# Mutating a nanobody against a YCII-related domain-containing protein

Target sequence, possibly a single domain of the protein: MDARQQLYLAVFVGSKDSAPMKAWLALSEDERRARERDGMAAWHAWVDRHREAIVELGGPLGKTKRIDTRGVADTANALGAFTIVRAASHDAAAALFEGHPHFTLFPGEAVEVMPILPVPGM

Starting binder, a 125-residue nanobody (VHH): QLQLQESGPGLVKPSETLSLTCTVSGGSVNDERYAWGWIRQPPGKGLEWIGHIDHSGDRLYNPSLENRVTISVDTSKNQFSLKLSSVTAADTAVYYCARFHKRTEDSPFPFFFYRGQGTLVTVSS

Predicted structure:
Amino acid sequence: MDARQQLYLAVFVGSKDSAPMKAWLALSEDERRARERDGMAAWHAWVDRHREAIVELGGPLGKTKRIDTRGVADTANALGAFTIVRAASHDAAAALFEGHPHFTLFPGEAVEVMPILPVPGM
Amino acid sequence: QLQLQESGPGLVKPSETLSLTCTVSGGSVNDERYAWGWIRQPPGKGLEWIGHIDHSGDRLYNPSLENRVTISVDTSKNQFSLKLSSVTAADTAVYYCARFHKRTEDSPFPFFFYRGQGTLVTVSS
Repeated sequence: MDARQQLYLAVFVGSKDSAPMKAWLALSEDERRARERDGMAAWHAWVDRHREAIVELGGPLGKTKRIDTRGVADTANALGAFTIVRAASHDAAAALFEGHPHFTLFPGEAVEVMPILPVPGM
Repeated sequence: QLQLQESGPGLVKPSETLSLTCTVSGGSVNDERYAWGWIRQPPGKGLEWIGHIDHSGDRLYNPSLENRVTISVDTSKNQFSLKLSSVTAADTAVYYCARFHKRTEDSPFPFFFYRGQGTLVTVSS
């Protein structure tokens, strides 16, 4: 049963320069705390509602190091957090994140969902 | 590695105060990356976030409970606690202590959490 379901990486996307983040920073402290209270409640409800699909709850991502042929450098990207889920299809995996508090209550931009493909020859 | 262990009475009378303690090992309640708090699951229902507190004493509570909830941290014992006042049968649930990742200037995104094993608290006369 579970061996037929595919794993998907969900990445919570956003940046400090985004329009949602600018709007968030313009809120009063009381308004931000109210959004945080509602957002935390909504996010926990989301985790509970989808608990059987969540394989790895994941976590927030910190500062980025980029490694290429020129060596190691500090850089930035829009990858803020991740979760790994199982689902019967890519569309089903994406549907788990419809209306997610990341972008409905918190100042995230989107959730991007992609299948984790098998390693060739493994 | 990280372990969270709930302790406290399993039975509380209506109108009294529910009081639980969480002992943290494999981590520190003073770690500024985290907040520490409580979630609960009433029988046959989903998880409900109660609230959390960080190392500096900053608190955030579920609006539906905030007038009855107090969460405290004791850094010297590496513990944090829950008090929920004026309980009724509706407060019967499995209570979990939890660690939450904080939002920071460098990581403005929402919390993820790690939870303990849970302890059943029954409110009954």

The site on this YCII-related domain-containing protein included a helical stretch (R33, E36, R37, M40, W43, H44, V47, D48), strand residues such as F12 and A81, and loops around G14, P60 and H102. Residues are numbered sequentially along each chain, not by an antibody scheme.

All structures and outcomes here are computed predictions, untested by experiment. The starting binder could not be placed on the target with confidence, and it served as the first running best.

## 1. L60I

Once L60I was made, the binder was predicted to grip the target about as tightly as the running best. This CDR2 mutation moved a side-chain branch closer to the backbone while preserving size and hydrophobicity. Neither version had a reliable pose, so there were no contacts to compare, and L60 stayed.

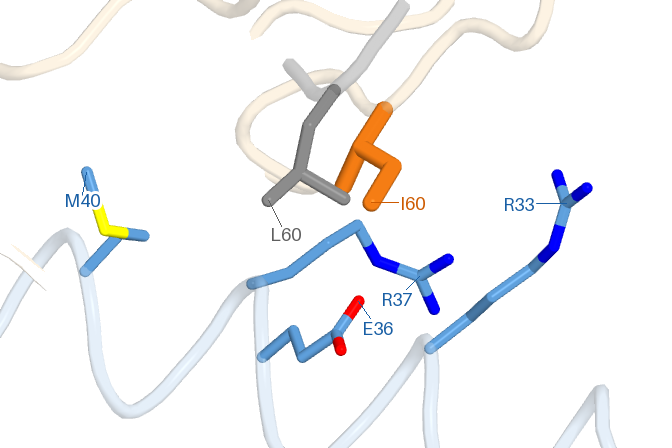
Binder mutation L60I, with the old side chain in gray, the new one in orange, and target R33, E36, R37 and M40 in blue. Only one of the repeated predictions is pictured each time, with dashes for its possible hydrogen bonds; the text goes by what most predictions agree on, which may be fewer bonds.

## 2. H52M and E105Q

Evaluated with H52M and E105Q, the binder was expected to bind about as strongly as the running best. A CDR2 histidine became a flexible, nonpolar methionine, and CDR3 lost a negative charge. The binder's placement remained uncertain, so the tie said little about either position. Neither mutation was kept.

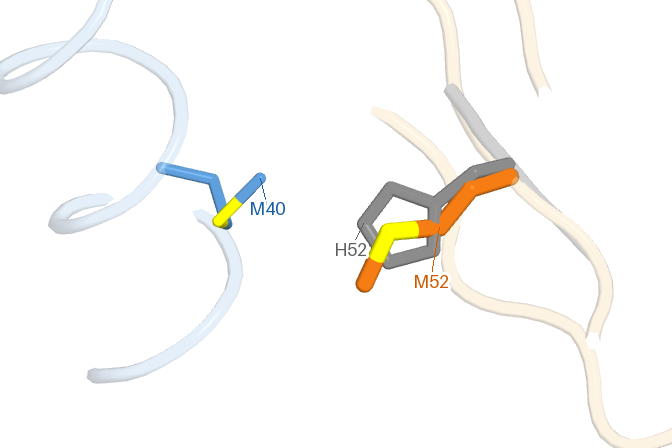
Binder mutation H52M, shown with target M40.

## 3. S107L and F112I

What S107L and F112I did to predicted binding was leave it roughly as it was. Within CDR3, a small polar residue became hydrophobic and an aromatic ring gave way to a branched chain. Again no dependable pose emerged, and both mutations were dropped. A tie between two designs without a defined interface is weak evidence about what a position tolerates.

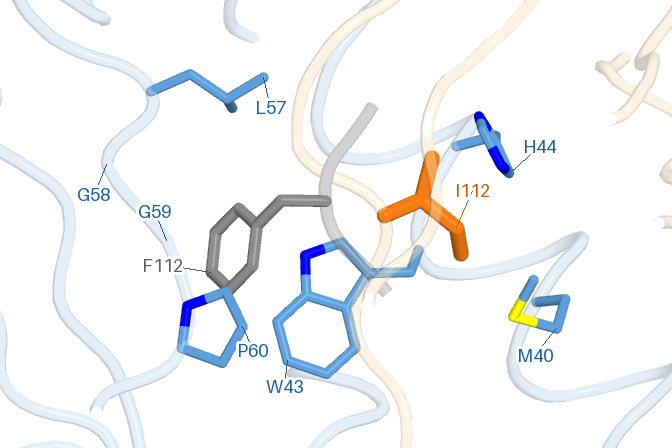
Binder mutation F112I, shown with target M40, W43, H44 and L57 through P60.

## 4. P110A

The P110A variant gained predicted affinity over the running best and replaced it. The binder now had a credible pose, although its A110, in CDR3, only grazed target W43 and A81.

So light a contact hardly explained the gain. Proline restricts backbone geometry and lacks an amide hydrogen, so removing it may have let the loop present the neighboring binder residues F109, F111 and F112 to the target.

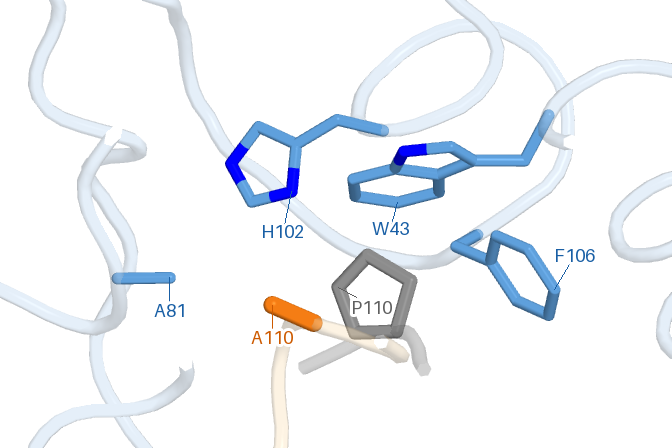
Binder mutation P110A, shown with target W43, A81, H102 and F106.

## 5. D58N and F112I

Once D58N and F112I were made, the modelled grip was looser than that of the running best. Binder D58 had formed a salt bridge with target R33, while binder F112 had nestled against target F12, W43, A81 and the loop from L57 to P60.

With the charge and the ring both gone, the pose became unreliable. Either loss could have been responsible, and the pair was discarded.

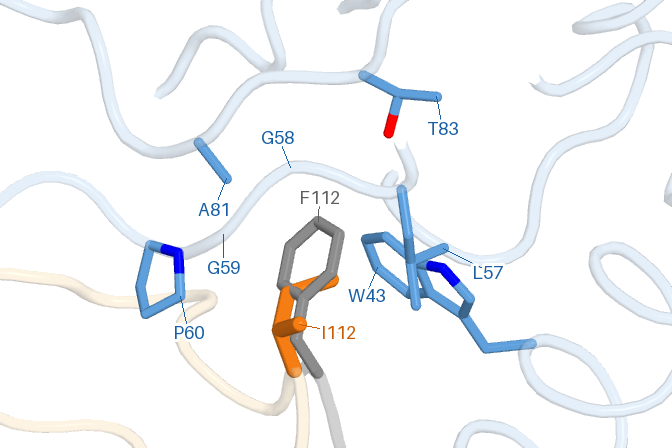
Binder mutation F112I, shown with target W43, L57 through P60, A81 and T83.

## 6. R103K and F109V

Evaluated with R103K and F109V, the binder was predicted to bind more weakly than the running best. Binder R103 had rested on target F106. Binder F109 had touched target G14, S15, M21 and H102, with a backbone hydrogen bond to that histidine.

The variant could not be placed reliably and was not kept. Lysine preserved the charge but lacked arginine's flat guanidinium group, and valine had less reach than phenylalanine, so either mutation might have cost packing.

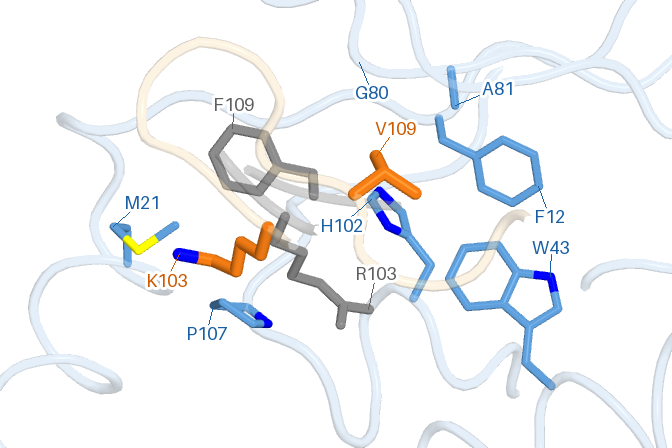
Binder mutations F109V and R103K, shown with target F12, M21, W43, G80, A81, H102 and P107.

## 7. P108R

What P108R did to computed binding was weaken it relative to the running best. Binder P108 had leaned against target K16, whereas the arginine found no lasting partner. A positive charge near that lysine may have been unfavorable, or this proline may have supported a useful bend in CDR3. P108 stayed: the benefit of removing proline at binder position 110 did not extend to it.

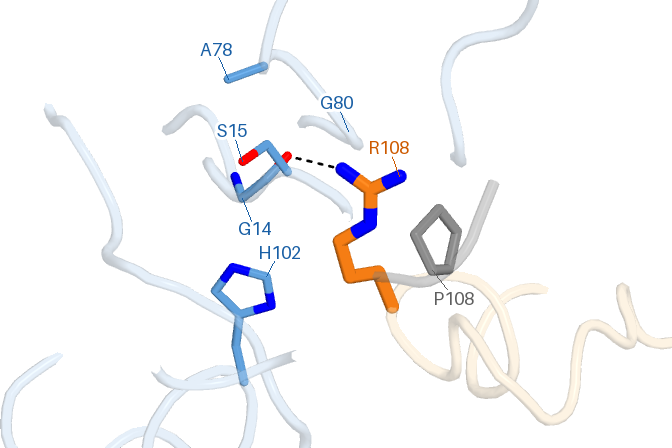
Binder mutation P108R, with the old binder overlaid on the new pose, shown with target G14, S15, A78, G80 and H102.

## 8. F112M

The F112M variant lost predicted affinity against the running best. Methionine still reached target L57, G59 and P60, but gave up phenylalanine's contacts with target F12, W43, G58 and A81. A new contact between binder A110 and target P60 did not make up the difference.

Because F112 changed alone, the result suggested that hydrophobicity was not enough here. A broad, rigid ring probably fitted better between the target's aromatic residues and its glycine-containing loop. F112 was retained.

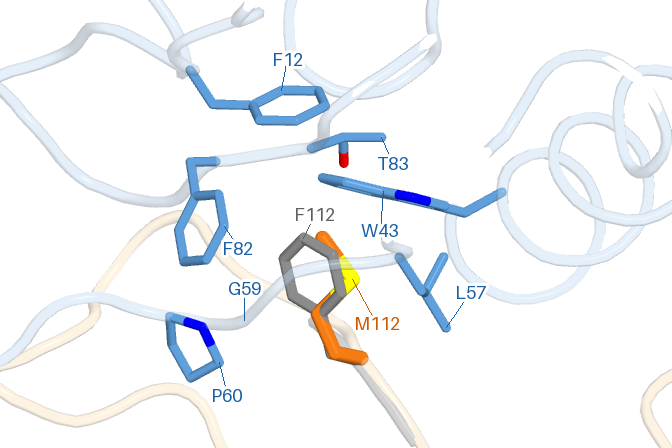
Binder mutation F112M, shown with target F12, W43, L57, G59, P60, F82 and T83.

## 9. F111I

Once F111I was made, the binder was expected to hold the target more loosely than the running best did. Binder F111 had lain against target M40, while isoleucine met target W43 and F106 instead.

Elsewhere, binder H101 lost target P60, binder F109 lost target M21, and binder F112 lost target F12. The smaller, β-branched side chain seemed to have found its own contacts at the expense of the surrounding loop. The mutation was not kept.

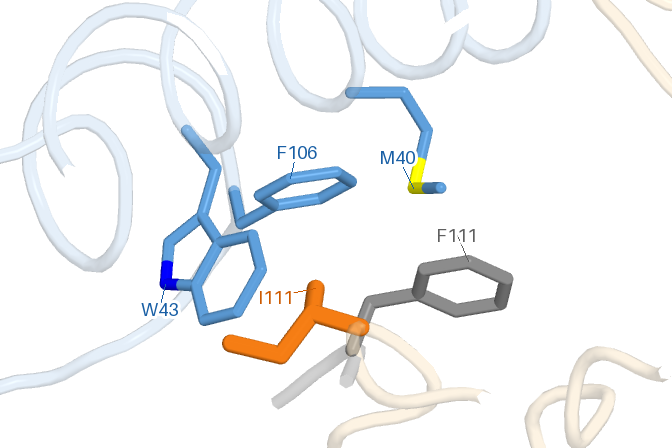
Binder mutation F111I, shown with target M40, W43 and F106.

## 10. L60F and R103L

Evaluated with L60F and R103L, the binder was computed to bind more weakly than the running best. Binder L60 had sat against target R33, E36 and R37, and binder R103 against target F106. Afterward, no trustworthy pose remained.

A bulky nonpolar ring may have suited the charged helical patch poorly, or leucine may have been an inadequate substitute for arginine. The two effects could not be separated, and both mutations were dropped.

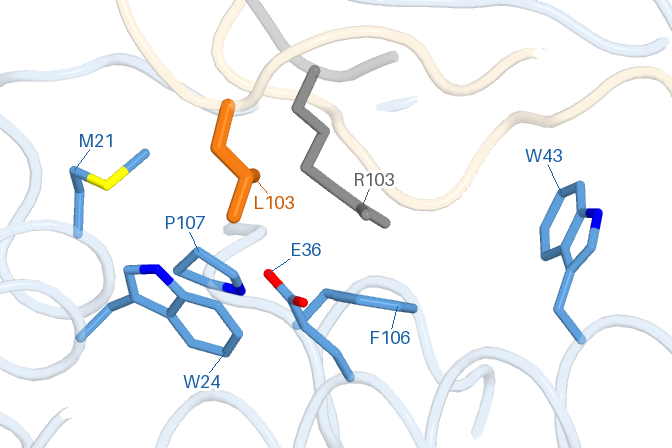
Binder mutation R103L, shown with target M21, W24, E36, W43, F106 and P107.

## 11. F100Y

The F100Y variant gained predicted affinity and became the running best, carrying P110A with it. The ring at this CDR3 position kept its packing against target M40 and H44, and tyrosine added a hydrogen bond to H44. Its hydroxyl plausibly supplied a polar partner without sacrificing the existing fit.

Other contacts also changed. Binder F109 traded target S15 and M21 for G80, while binder F111 gained contact with target F12 and a backbone hydrogen bond to target W43.

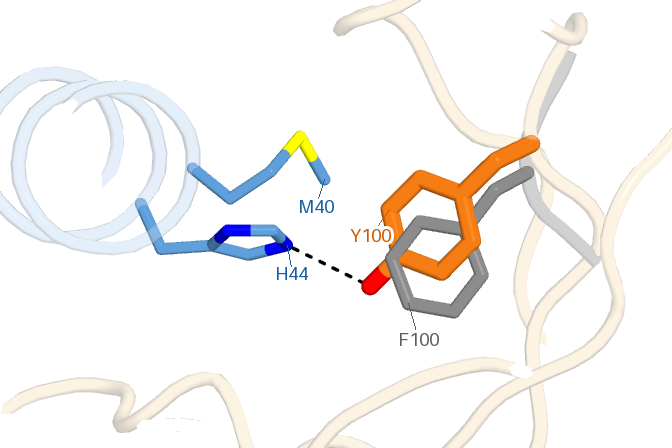
Binder mutation F100Y, shown with target M40 and H44.

## 12. L60R and H101Y

The variant with L60R and H101Y gained a great deal of predicted affinity over the running best, and both mutations were carried forward. Where binder L60 had touched target R33, E36 and R37, arginine concentrated on E36 and formed a salt bridge with it. Binder Y101 lay against target P60, as the histidine had.

The pose also shifted. In the binder's framework, L47 moved from target D48 to H44 and A45, and W49 left target H44 and gained E36. The salt bridge from binder D58 to target R33 disappeared, so it was dispensable in this arrangement. The new charge pair, the larger ring against proline and the repositioning could all have helped, and neither mutation could be credited alone.

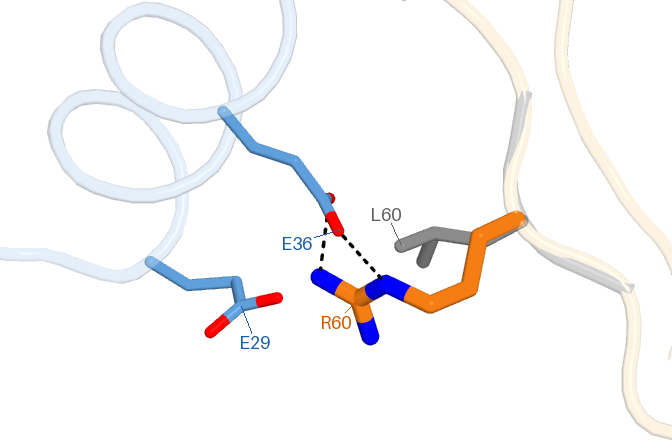
Binder mutation L60R, with the old binder overlaid on the new pose, shown with target E29 and E36.

## 13. Y101S and F113W

Once Y101S and F113W were made, the predicted grip was far looser than that of the running best. Yet binder S101 still touched target P60, and binder W113 kept phenylalanine's partners, target W43, H44 and V47. Nearby, binder R115 lost its packing against target H44.

These contacts did not explain so large a drop. Serine may have covered the proline less fully, or tryptophan may have crowded the helix. Neither mutation was kept.

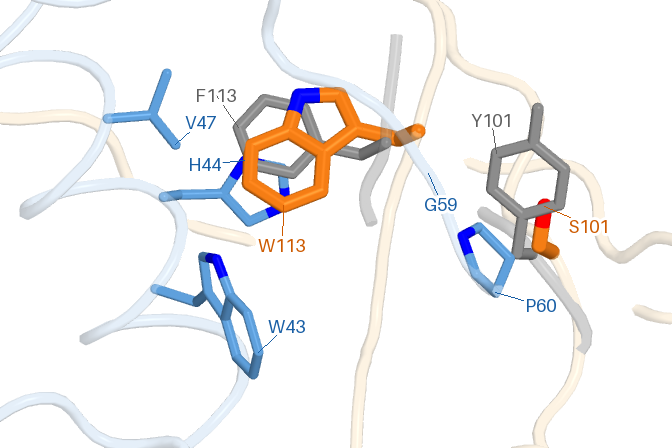
Binder mutations F113W and Y101S, shown with target W43, H44, V47, G59 and P60.

## 14. Y100F

Evaluated with Y100F, the binder was predicted to bind far more weakly than the running best. Without the hydroxyl, the ring still met target M40 but lost both its hydrogen bond and its packing with target H44.

Framework contacts went too: binder I39 with target H44, binder L47 with target A45, and binder W49 with target E36. This reversal agreed with variant 11 and suggested that the hydroxyl helped align the binder along the helix. Y100 stayed.

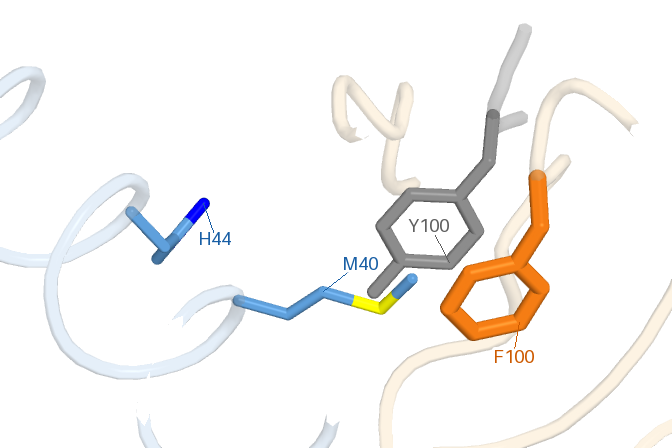
Binder mutation Y100F, shown with target M40 and H44.

## 15. A110D

What A110D did to modelled binding was leave it about level with the running best. Binder A110 had only brushed target W43, whereas aspartate packed against target W43 and A81 and hydrogen-bonded to target H102.

The cost of stripping water from a carboxylate may have offset those contacts. The tie also fitted the idea that escaping proline mattered more here than having alanine in particular. A110 was retained.

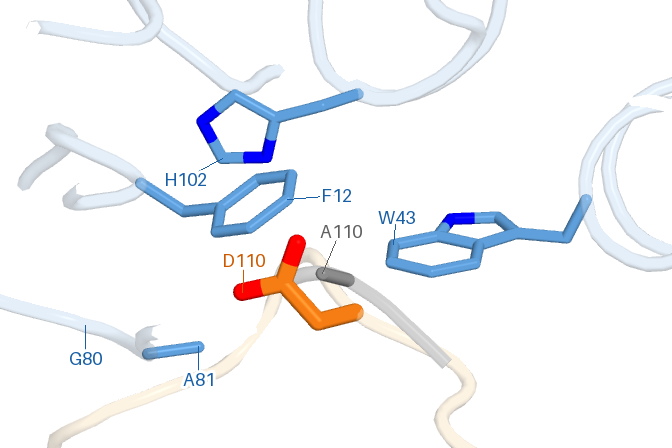
Binder mutation A110D, shown with target F12, W43, G80, A81 and H102.

## The final design

The overall best was variant 12, which carried L60R, F100Y, H101Y and P110A. It had a confidently modelled interface and was predicted to bind far more strongly than the starting nanobody.

Final sequence: QLQLQESGPGLVKPSETLSLTCTVSGGSVNDERYAWGWIRQPPGKGLEWIGHIDHSGDRRYNPSLENRVTISVDTSKNQFSLKLSSVTAADTAVYYCARYYKRTEDSPFAFFFYRGQGTLVTVSS

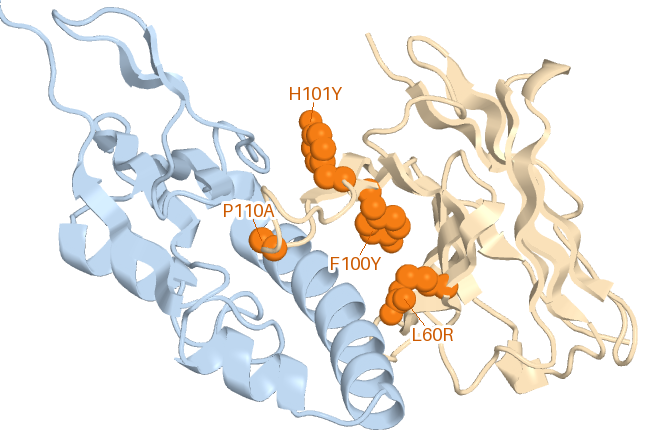
The whole final complex, with the target in pale blue, the binder in pale orange, and the side chains that differ from the start as orange spheres.

## What this target wants from a binder

The predictions favored an aromatic CDR3 spanning the target's helix and neighboring loops. The clearest preference was for tyrosine at binder position 100, packed against target M40 and H44 and hydrogen-bonded to H44. Single mutations also supported phenylalanine at binder position 111, which finished against target M40 and F106, and at 112, against target F12, W43, A81 and L57 through P60.

Other binder rings extended this surface: Y101 on target P60, F109 on target G14, S15, M21 and H102, and F113 on target W43, H44 and V47. These positions were changed only in paired mutations, so their individual importance was less certain. The same caution applied to binder R60 and its salt bridge with target E36.

The modelled framework contributed too, although it was never mutated. Binder I39, L47 and W49 laid hydrophobic side chains along the helix, flanked by salt bridges from binder E66 to target R33 and from binder R115 to target D48.

Within the binder's CDR3, the predictions favored keeping proline at 108 and replacing it at 110, where alanine and aspartate fared alike. They disfavored arginine at 108, isoleucine at 111, methionine at 112 and both pairs that replaced R103. Most strongly, they favored avoiding the combination of Y101S with F113W and the loss of the Y100 hydroxyl.